Side-chain edits in a minibinder directed at a bacterial 4-oxalocrotonate tautomerase-like domain-containing protein

Target sequence: MPMIDVYATAGTFTDPHGLARSLADAVMAVEQVPDIAMFRKNTAAFVHELPSGAISNVDGDRDYVRVQVLTNAGALDRGKQIEVVRQLTDLIAEAGVPAERVWVLLTEAPEGGWGLEGHAHTNAELVAAARAELSAHRADAGR

Starting binder sequence (64 residues): MKKLTPDEAQDELERILKEQGLPVISTLWTFLGYADSPEGAEKLAEKFKDNPEVLEVLDRYYYA

Predicted structure:
Amino acid sequence: MPMIDVYATAGTFTDPHGLARSLADAVMAVEQVPDIAMFRKNTAAFVHELPSGAISNVDGDRDYVRVQVLTNAGALDRGKQIEVVRQLTDLIAEAGVPAERVWVLLTEAPEGGWGLEGHAHTNAELVAAARAELSAHRADAGR
Amino acid sequence: MKKLTPDEAQDELERILKEQGLPVISTLWTFLGYADSPEGAEKLAEKFKDNPEVLEVLDRYYYA
Repeated sequence: MPMIDVYATAGTFTDPHGLARSLADAVMAVEQVPDIAMFRKNTAAFVHELPSGAISNVDGDRDYVRVQVLTNAGALDRGKQIEVVRQLTDLIAEAGVPAERVWVLLTEAPEGGWGLEGHAHTNAELVAAARAELSAHRADAGR
Repeated sequence: MKKLTPDEAQDELERILKEQGLPVISTLWTFLGYADSPEGAEKLAEKFKDNPEVLEVLDRYYYA
């Protein structure tokens, strides 16, 4: 259920919505979660278009793109972290930003800090919710 | 037959991963995602090839 934030100068991407959807799809696929509504609805990306000159590194370069991925605590093991960084860098590069100008940084919410529908979910509560939805899907498929 | 249910397998995986200090939710979600797929047993076994305790739970789930 990651939340993905992309920060880029306005005009960098011709199709920000298509990019956002591609990033969300890629991260959900790397997580290897079940294809159920809980994960589909709550995996999202946001493209933040900044004014020209609002981005700078220490050298004064203006044309970097930052991707920040916020996950549940422990949602990505080491292999999945490597794969998220690689795939999201490649998607931004396909959208026209050289890979050497892309930052992909991974962050985690604290355990119990995942707020959906006004409730701060623990990882145990989210696993239980996923089990319940998947069990309902199996029951419907058996009809 | 003494197969583990999906719920029993998850409880055992959670216990083992907590004791080993490994990422719990990543594994449980991956297990849920593969639990009923035809290729799930092989993919999970390869992922955990160096973890005998996890492999034992997977064996009891798929092949008991």

The site on the target took in a stretch around Q32, V33, P34 and F39, a loop running from N72 to D77 with the helical K80 just beyond, and a helical face from N123 to R138. The binder met it mainly with helix 2, with further contacts from helix 1, helix 3 and the connecting loops. All structures and effects described here came from computational prediction, and none was measured. Each mutant carried one binder edit and was compared with the working design, meaning the best design up to that point.

Under Q10L, predicted affinity for the target held steady. In binder helix 1, Q10 had both hydrogen bonded to target R131 and rested against it. Leucine, which has no polar side-chain atoms, kept only the packing. This suggested that the hydrogen bond was dispensable, or that a more hydrophobic contact made up for it. The starting sequence remained the working design.

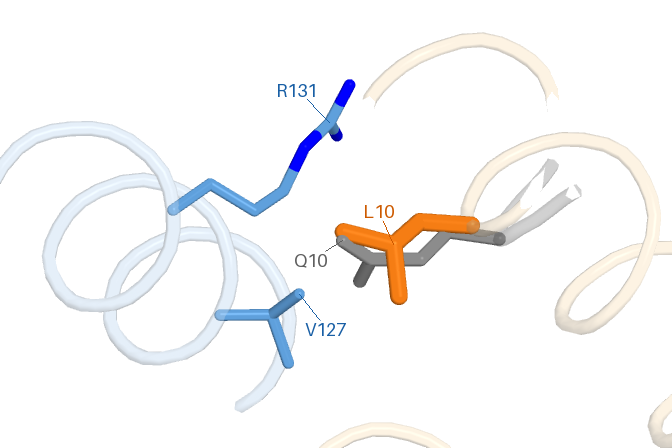
Q10L is shown near target V127 and R131, with the old side chain in gray, the new one in orange and target residues in blue, as in all the close-ups. Throughout, dashed lines are the polar contacts of just the one model drawn; the text counts only contacts that most of the models share.

There was reason to expect that L32A made binding to the target weaker. From binder helix 2, L32 had packed against target P34, R131 and L134, and with alanine in its place the binder could not be positioned reliably. A methyl group was probably too small to span these residues, although no specific contacts could be assigned to the mutant. Leucine was retained.

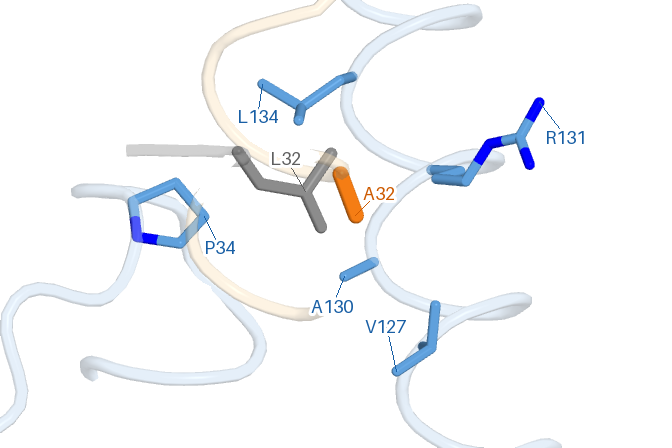
L32A is shown with target P34, V127, A130, R131 and L134.

W29K was flagged as a possible loss of predicted affinity. W29, also in binder helix 2, had lain against the nonpolar target residues M1, V33 and F39. The lysine mutant likewise gave no trustworthy model of the complex. Exchanging a broad aromatic ring for a flexible, charged chain presumably removed packing and offered a charge to a surface ill suited to it. The edit was dropped.

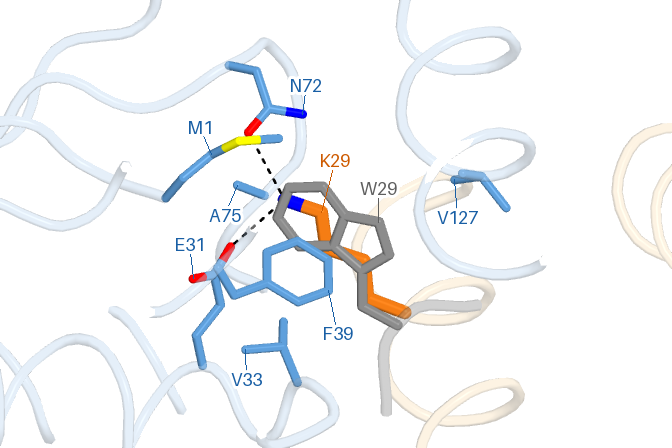
W29K is shown with surrounding target residues, including M1, V33, F39 and V127.

When I25L was examined, modelled binding to the target was enhanced. In binder helix 2, I25 had touched target G74, A75, N123 and V127, whereas leucine kept A75 and N123 and reached N72 in place of the others. Its neighbours shifted too. Binder W29 left target M1 and gained L126 and V127, while binder S26 lost a hydrogen bond to the backbone of target A75 and came to rest on D77. Leucine is the same size as isoleucine but branches farther from the backbone, which may have let the helix seat better. This mutant became the working design.

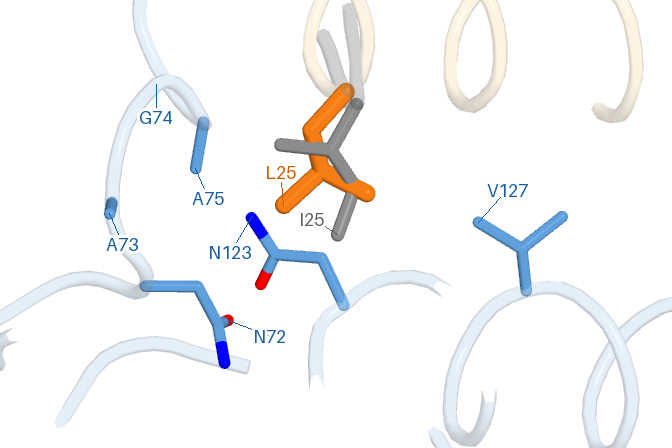
I25L is shown with target N72, A73, G74, A75, N123 and V127.

Under D11Q, computed affinity stayed about level. D11, in binder helix 1, had formed a salt bridge with target R131 in the starting model, but had no persistent target contact in the working design, and glutamine made none either. Elsewhere, binder L32 gained packing on target V127, while binder Q10 and Y34 lost theirs on target R131 and Q32, respectively. The negative charge appeared to matter little in this setting. The edit was not kept.

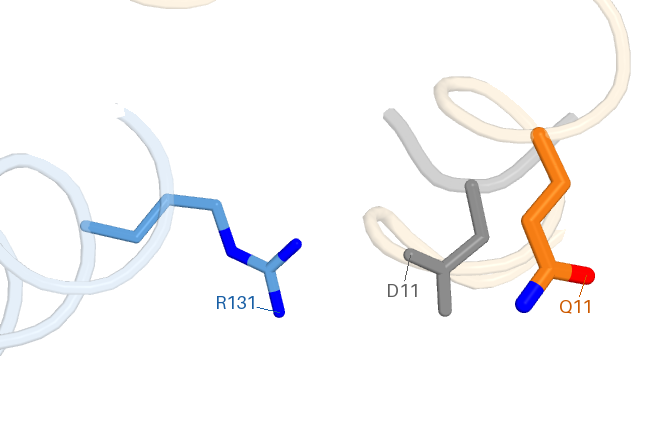
D11Q is shown with target R131.

P6D was expected to make binding neither stronger nor weaker. The proline, early in binder helix 1, had no stable contact with the target. Aspartate formed a salt bridge with target R138, while binder Q10 ceased to pack on target R131. Ion pairs at the edge of an interface often yield little because both partners are already well hydrated, which may have applied here. The working design was unchanged.

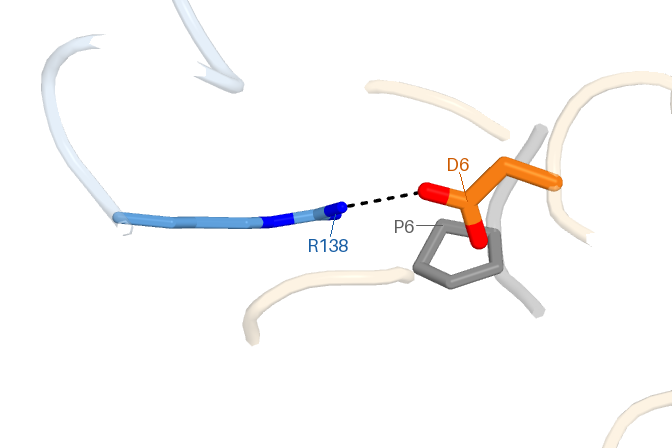
P6D is shown with target R138.

L28I was flagged as probably neutral for predicted affinity. Both side chains packed on target V127 from binder helix 2, and the only other difference was that binder L25 picked up target G74. This small hydrophobic contact seemed to accept either branching pattern, and leucine stayed.

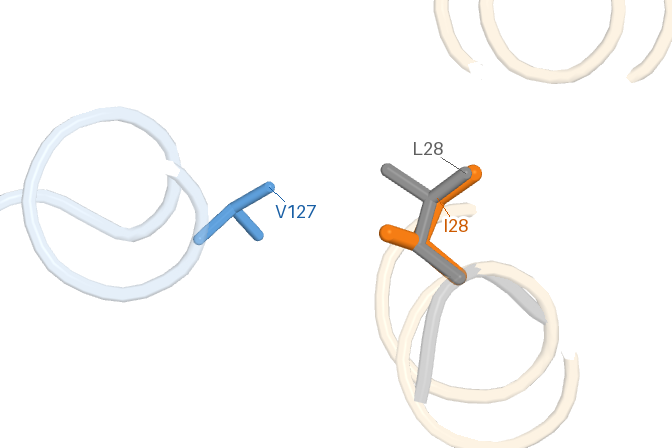
L28I is shown with target V127.

When D11E was examined, modelled binding was essentially unaffected. Glutamate kept the charge and lengthened the side chain, yet, like the aspartate, it found no lasting partner on the target. Binder L32 again gained target V127, and binder Y34 again lost target Q32. Together with D11Q, this suggested that neither charge nor reach at position 11 was limiting. Aspartate was retained.

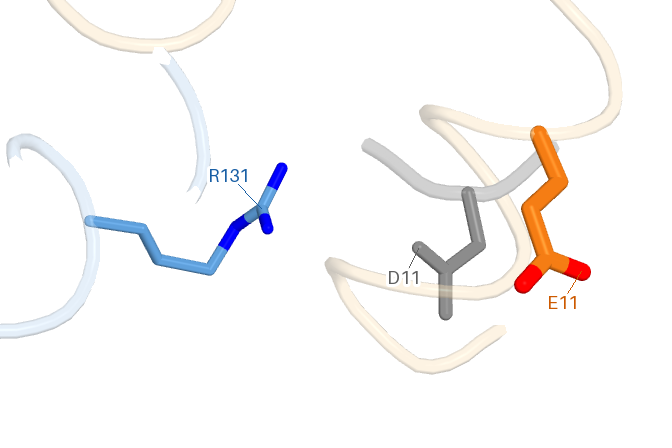
D11E is shown with target R131.

Under Y34F, predicted affinity scarcely moved. Y34, near the end of binder helix 2, had hydrogen bonded to target Q32 in the starting model but only packed against it in the working design. Phenylalanine preserved that packing, so the hydroxyl group appeared to add little. The edit was not carried forward.

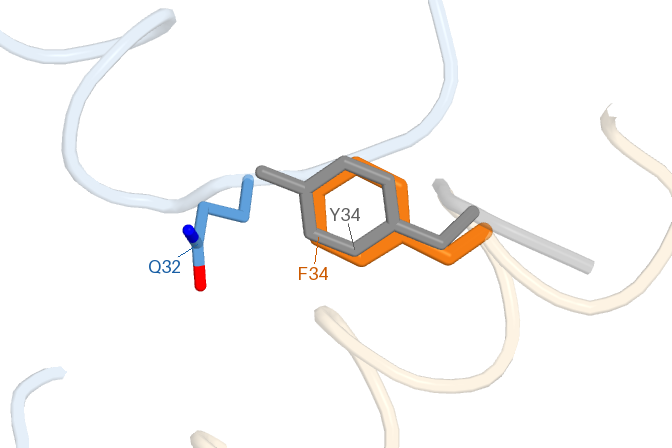
Y34F is shown with target Q32.

There was reason to expect that P23N left binding about as strong as before. In the loop leading into binder helix 2, proline had rested on target D77. Asparagine kept this contact, packed on target G74 and hydrogen bonded to its backbone. Binder L25 also gained target G74, while binder Y34 lost target Q32. The new bond may merely have offset the cost of displacing water or of giving up the rigidity of proline. P23 was kept.

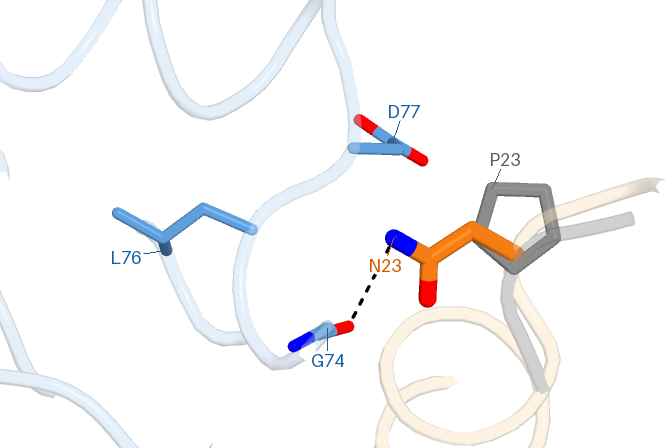
P23N is shown with target G74, L76 and D77.

Q10T was flagged as a possible gain in predicted affinity. In the working design, binder Q10 now only packed on target R131, and threonine did the same. Binder L25 gained target G74, while binder Y34 lost its packing on target Q32 and K47, in binder helix 3, lost its salt bridge to target D77. These contacts did not explain the improvement. Since leucine had made no difference in the starting design, the compactness of threonine was a more plausible cause than removal of the amide. This mutant became the working design, carrying I25L and Q10T.

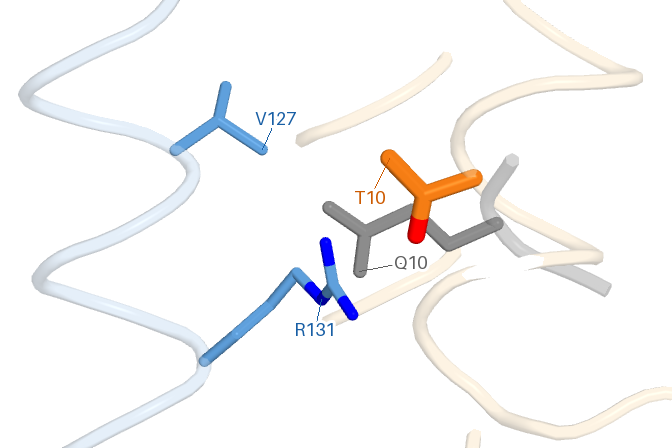
Q10T is shown with target V127 and R131.

When P6A was examined, computed binding was largely unchanged. Binder P6 had only grazed target R131 and R138, and alanine brushed R138 alone. As with P6D, the position behaved as a tolerant one at the margin of the interface. Proline remained in the working design.

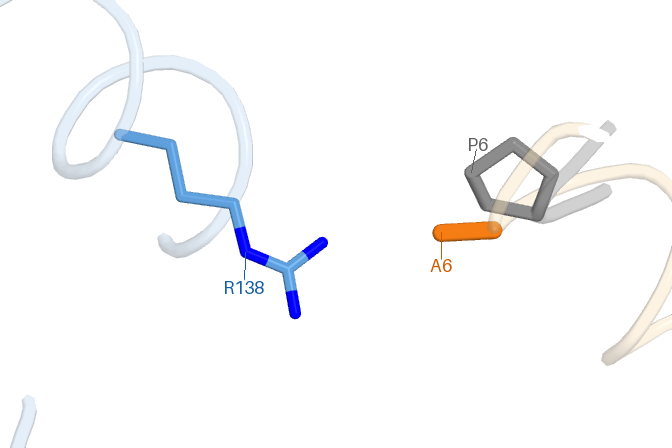
P6A is shown with target R138.

Under S26T, predicted affinity for the target fell. Near the start of binder helix 2, S26 had packed on target L76 and D77 and hydrogen bonded to both the backbone and side chain of D77. It also bonded to target K80 through its side chain and its backbone. Threonine kept a backbone-to-backbone bond with target G74 and a side-chain bond to K80, but lost the rest, instead packing on target A75 and bonding to its backbone. Renewed packing of binder W29 on target M1 and binder Y34 on target Q32 did not compensate. The added methyl group probably did not fit the arrangement that serine adopted in this polar niche. Serine was retained.

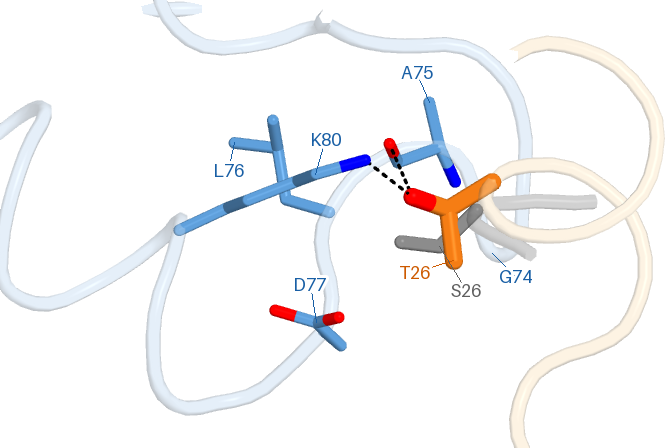
S26T is shown with target G74, A75, L76, D77 and K80.

There was reason to expect that A35Q made binding much stronger. At the end of binder helix 2, alanine had hardly reached target R138, whereas glutamine hydrogen bonded to it. The adjacent binder D36 stopped packing on that arginine, and the salt bridge from binder K47 to target D77 returned. An amide oxygen is a good acceptor for a guanidinium group, and the longer side chain may have secured this end of the helix. The salt bridge of P6D to the same arginine had brought no predicted gain, so the position of the partner seemed to matter. A35Q joined I25L and Q10T in the working design.

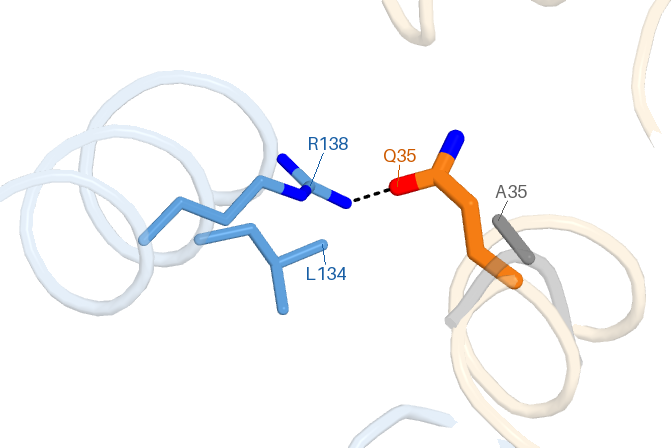
A35Q is shown with target L134 and R138.

G33Y was flagged as a possible loss of predicted affinity. The glycine, in binder helix 2, had been in only marginal contact with target Q32, V33 and P34, and tyrosine packed on Q32 and V33. In binder helix 1, P6 lost target R138, D7 lost its backbone hydrogen bond to target R131, and T10 exchanged packing on R131 for a hydrogen bond. Binder P23 and S26 gained packing on target G74 and A75, respectively. These scattered changes suggested that the ring nudged the binder out of its preferred position. The edit was discarded.

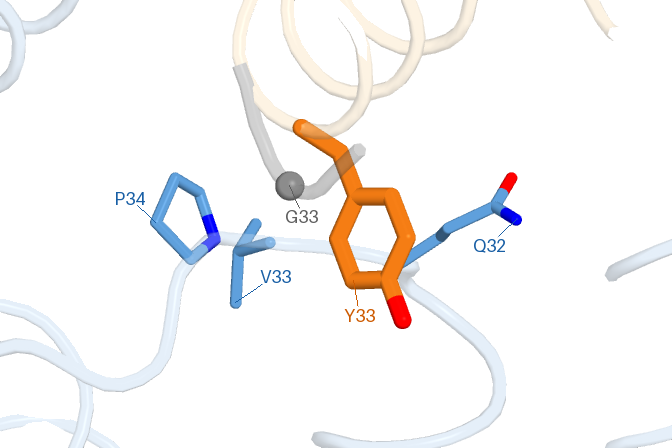
G33Y is shown with target Q32, V33 and P34.

When L32W was examined, modelled binding was greatly diminished. Tryptophan still packed on target R131 and L134 but lost the contact that leucine had made with target P34. Binder D7 lost its backbone hydrogen bond to target R131, and binder W29 gained packing on target E31. The indole was probably too bulky for this space. Taken with L32A, the result pointed to a need for a hydrophobic side chain of intermediate size, and leucine was kept.

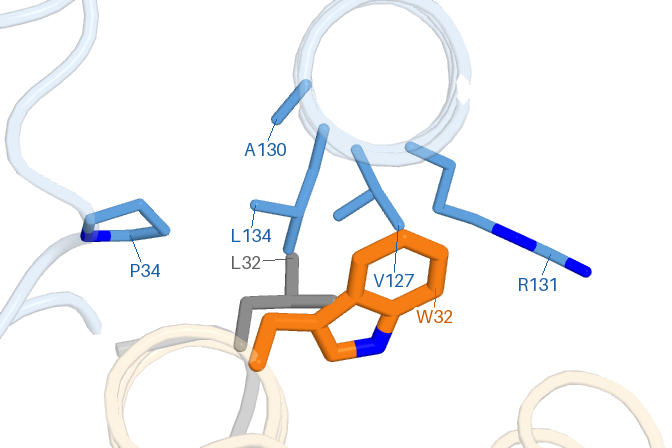
L32W is shown with target P34, V127, A130, R131 and L134.

The best design overall combined Q10T, I25L and A35Q. Its interface was modelled with confidence, and its predicted binding was far better than that of the starting design.

Final binder sequence: MKKLTPDEATDELERILKEQGLPVLSTLWTFLGYQDSPEGAEKLAEKFKDNPEVLEVLDRYYYA

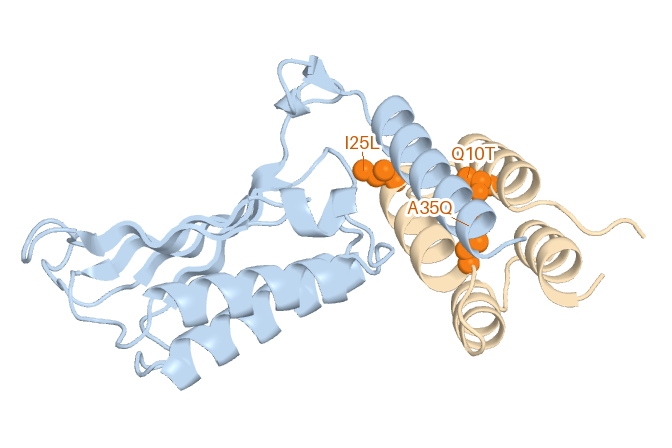
The whole final complex is shown with the target in pale blue, the binder in pale orange and the side chains that differ from the start as orange spheres.

The predictions favored a binder whose helix 2 carried the interface with closely fitted side chains. These were a large aromatic residue at position 29 against target V33, F39, L126 and V127, a leucine at 32 among target P34, R131 and L134, and a leucine at 25 between the target N72 to A75 loop and N123. Either leucine or isoleucine served at 28 against target V127. The preferred polar residues were serine at 26, bonding to target G74, D77 and K80, and glutamine at 35, reaching target R138. Threonine was favored at 10 beside target R131, for reasons that remained unclear. Binder D7, T30, D36 and K47 supplied further polar contacts but were not varied, while positions 6, 11, 23 and 34 tolerated the edits tried without predicted benefit. The changes to avoid were lysine at 29, a much smaller or larger residue at 32, branching at 26 and a bulky ring at 33, even where they created new contacts.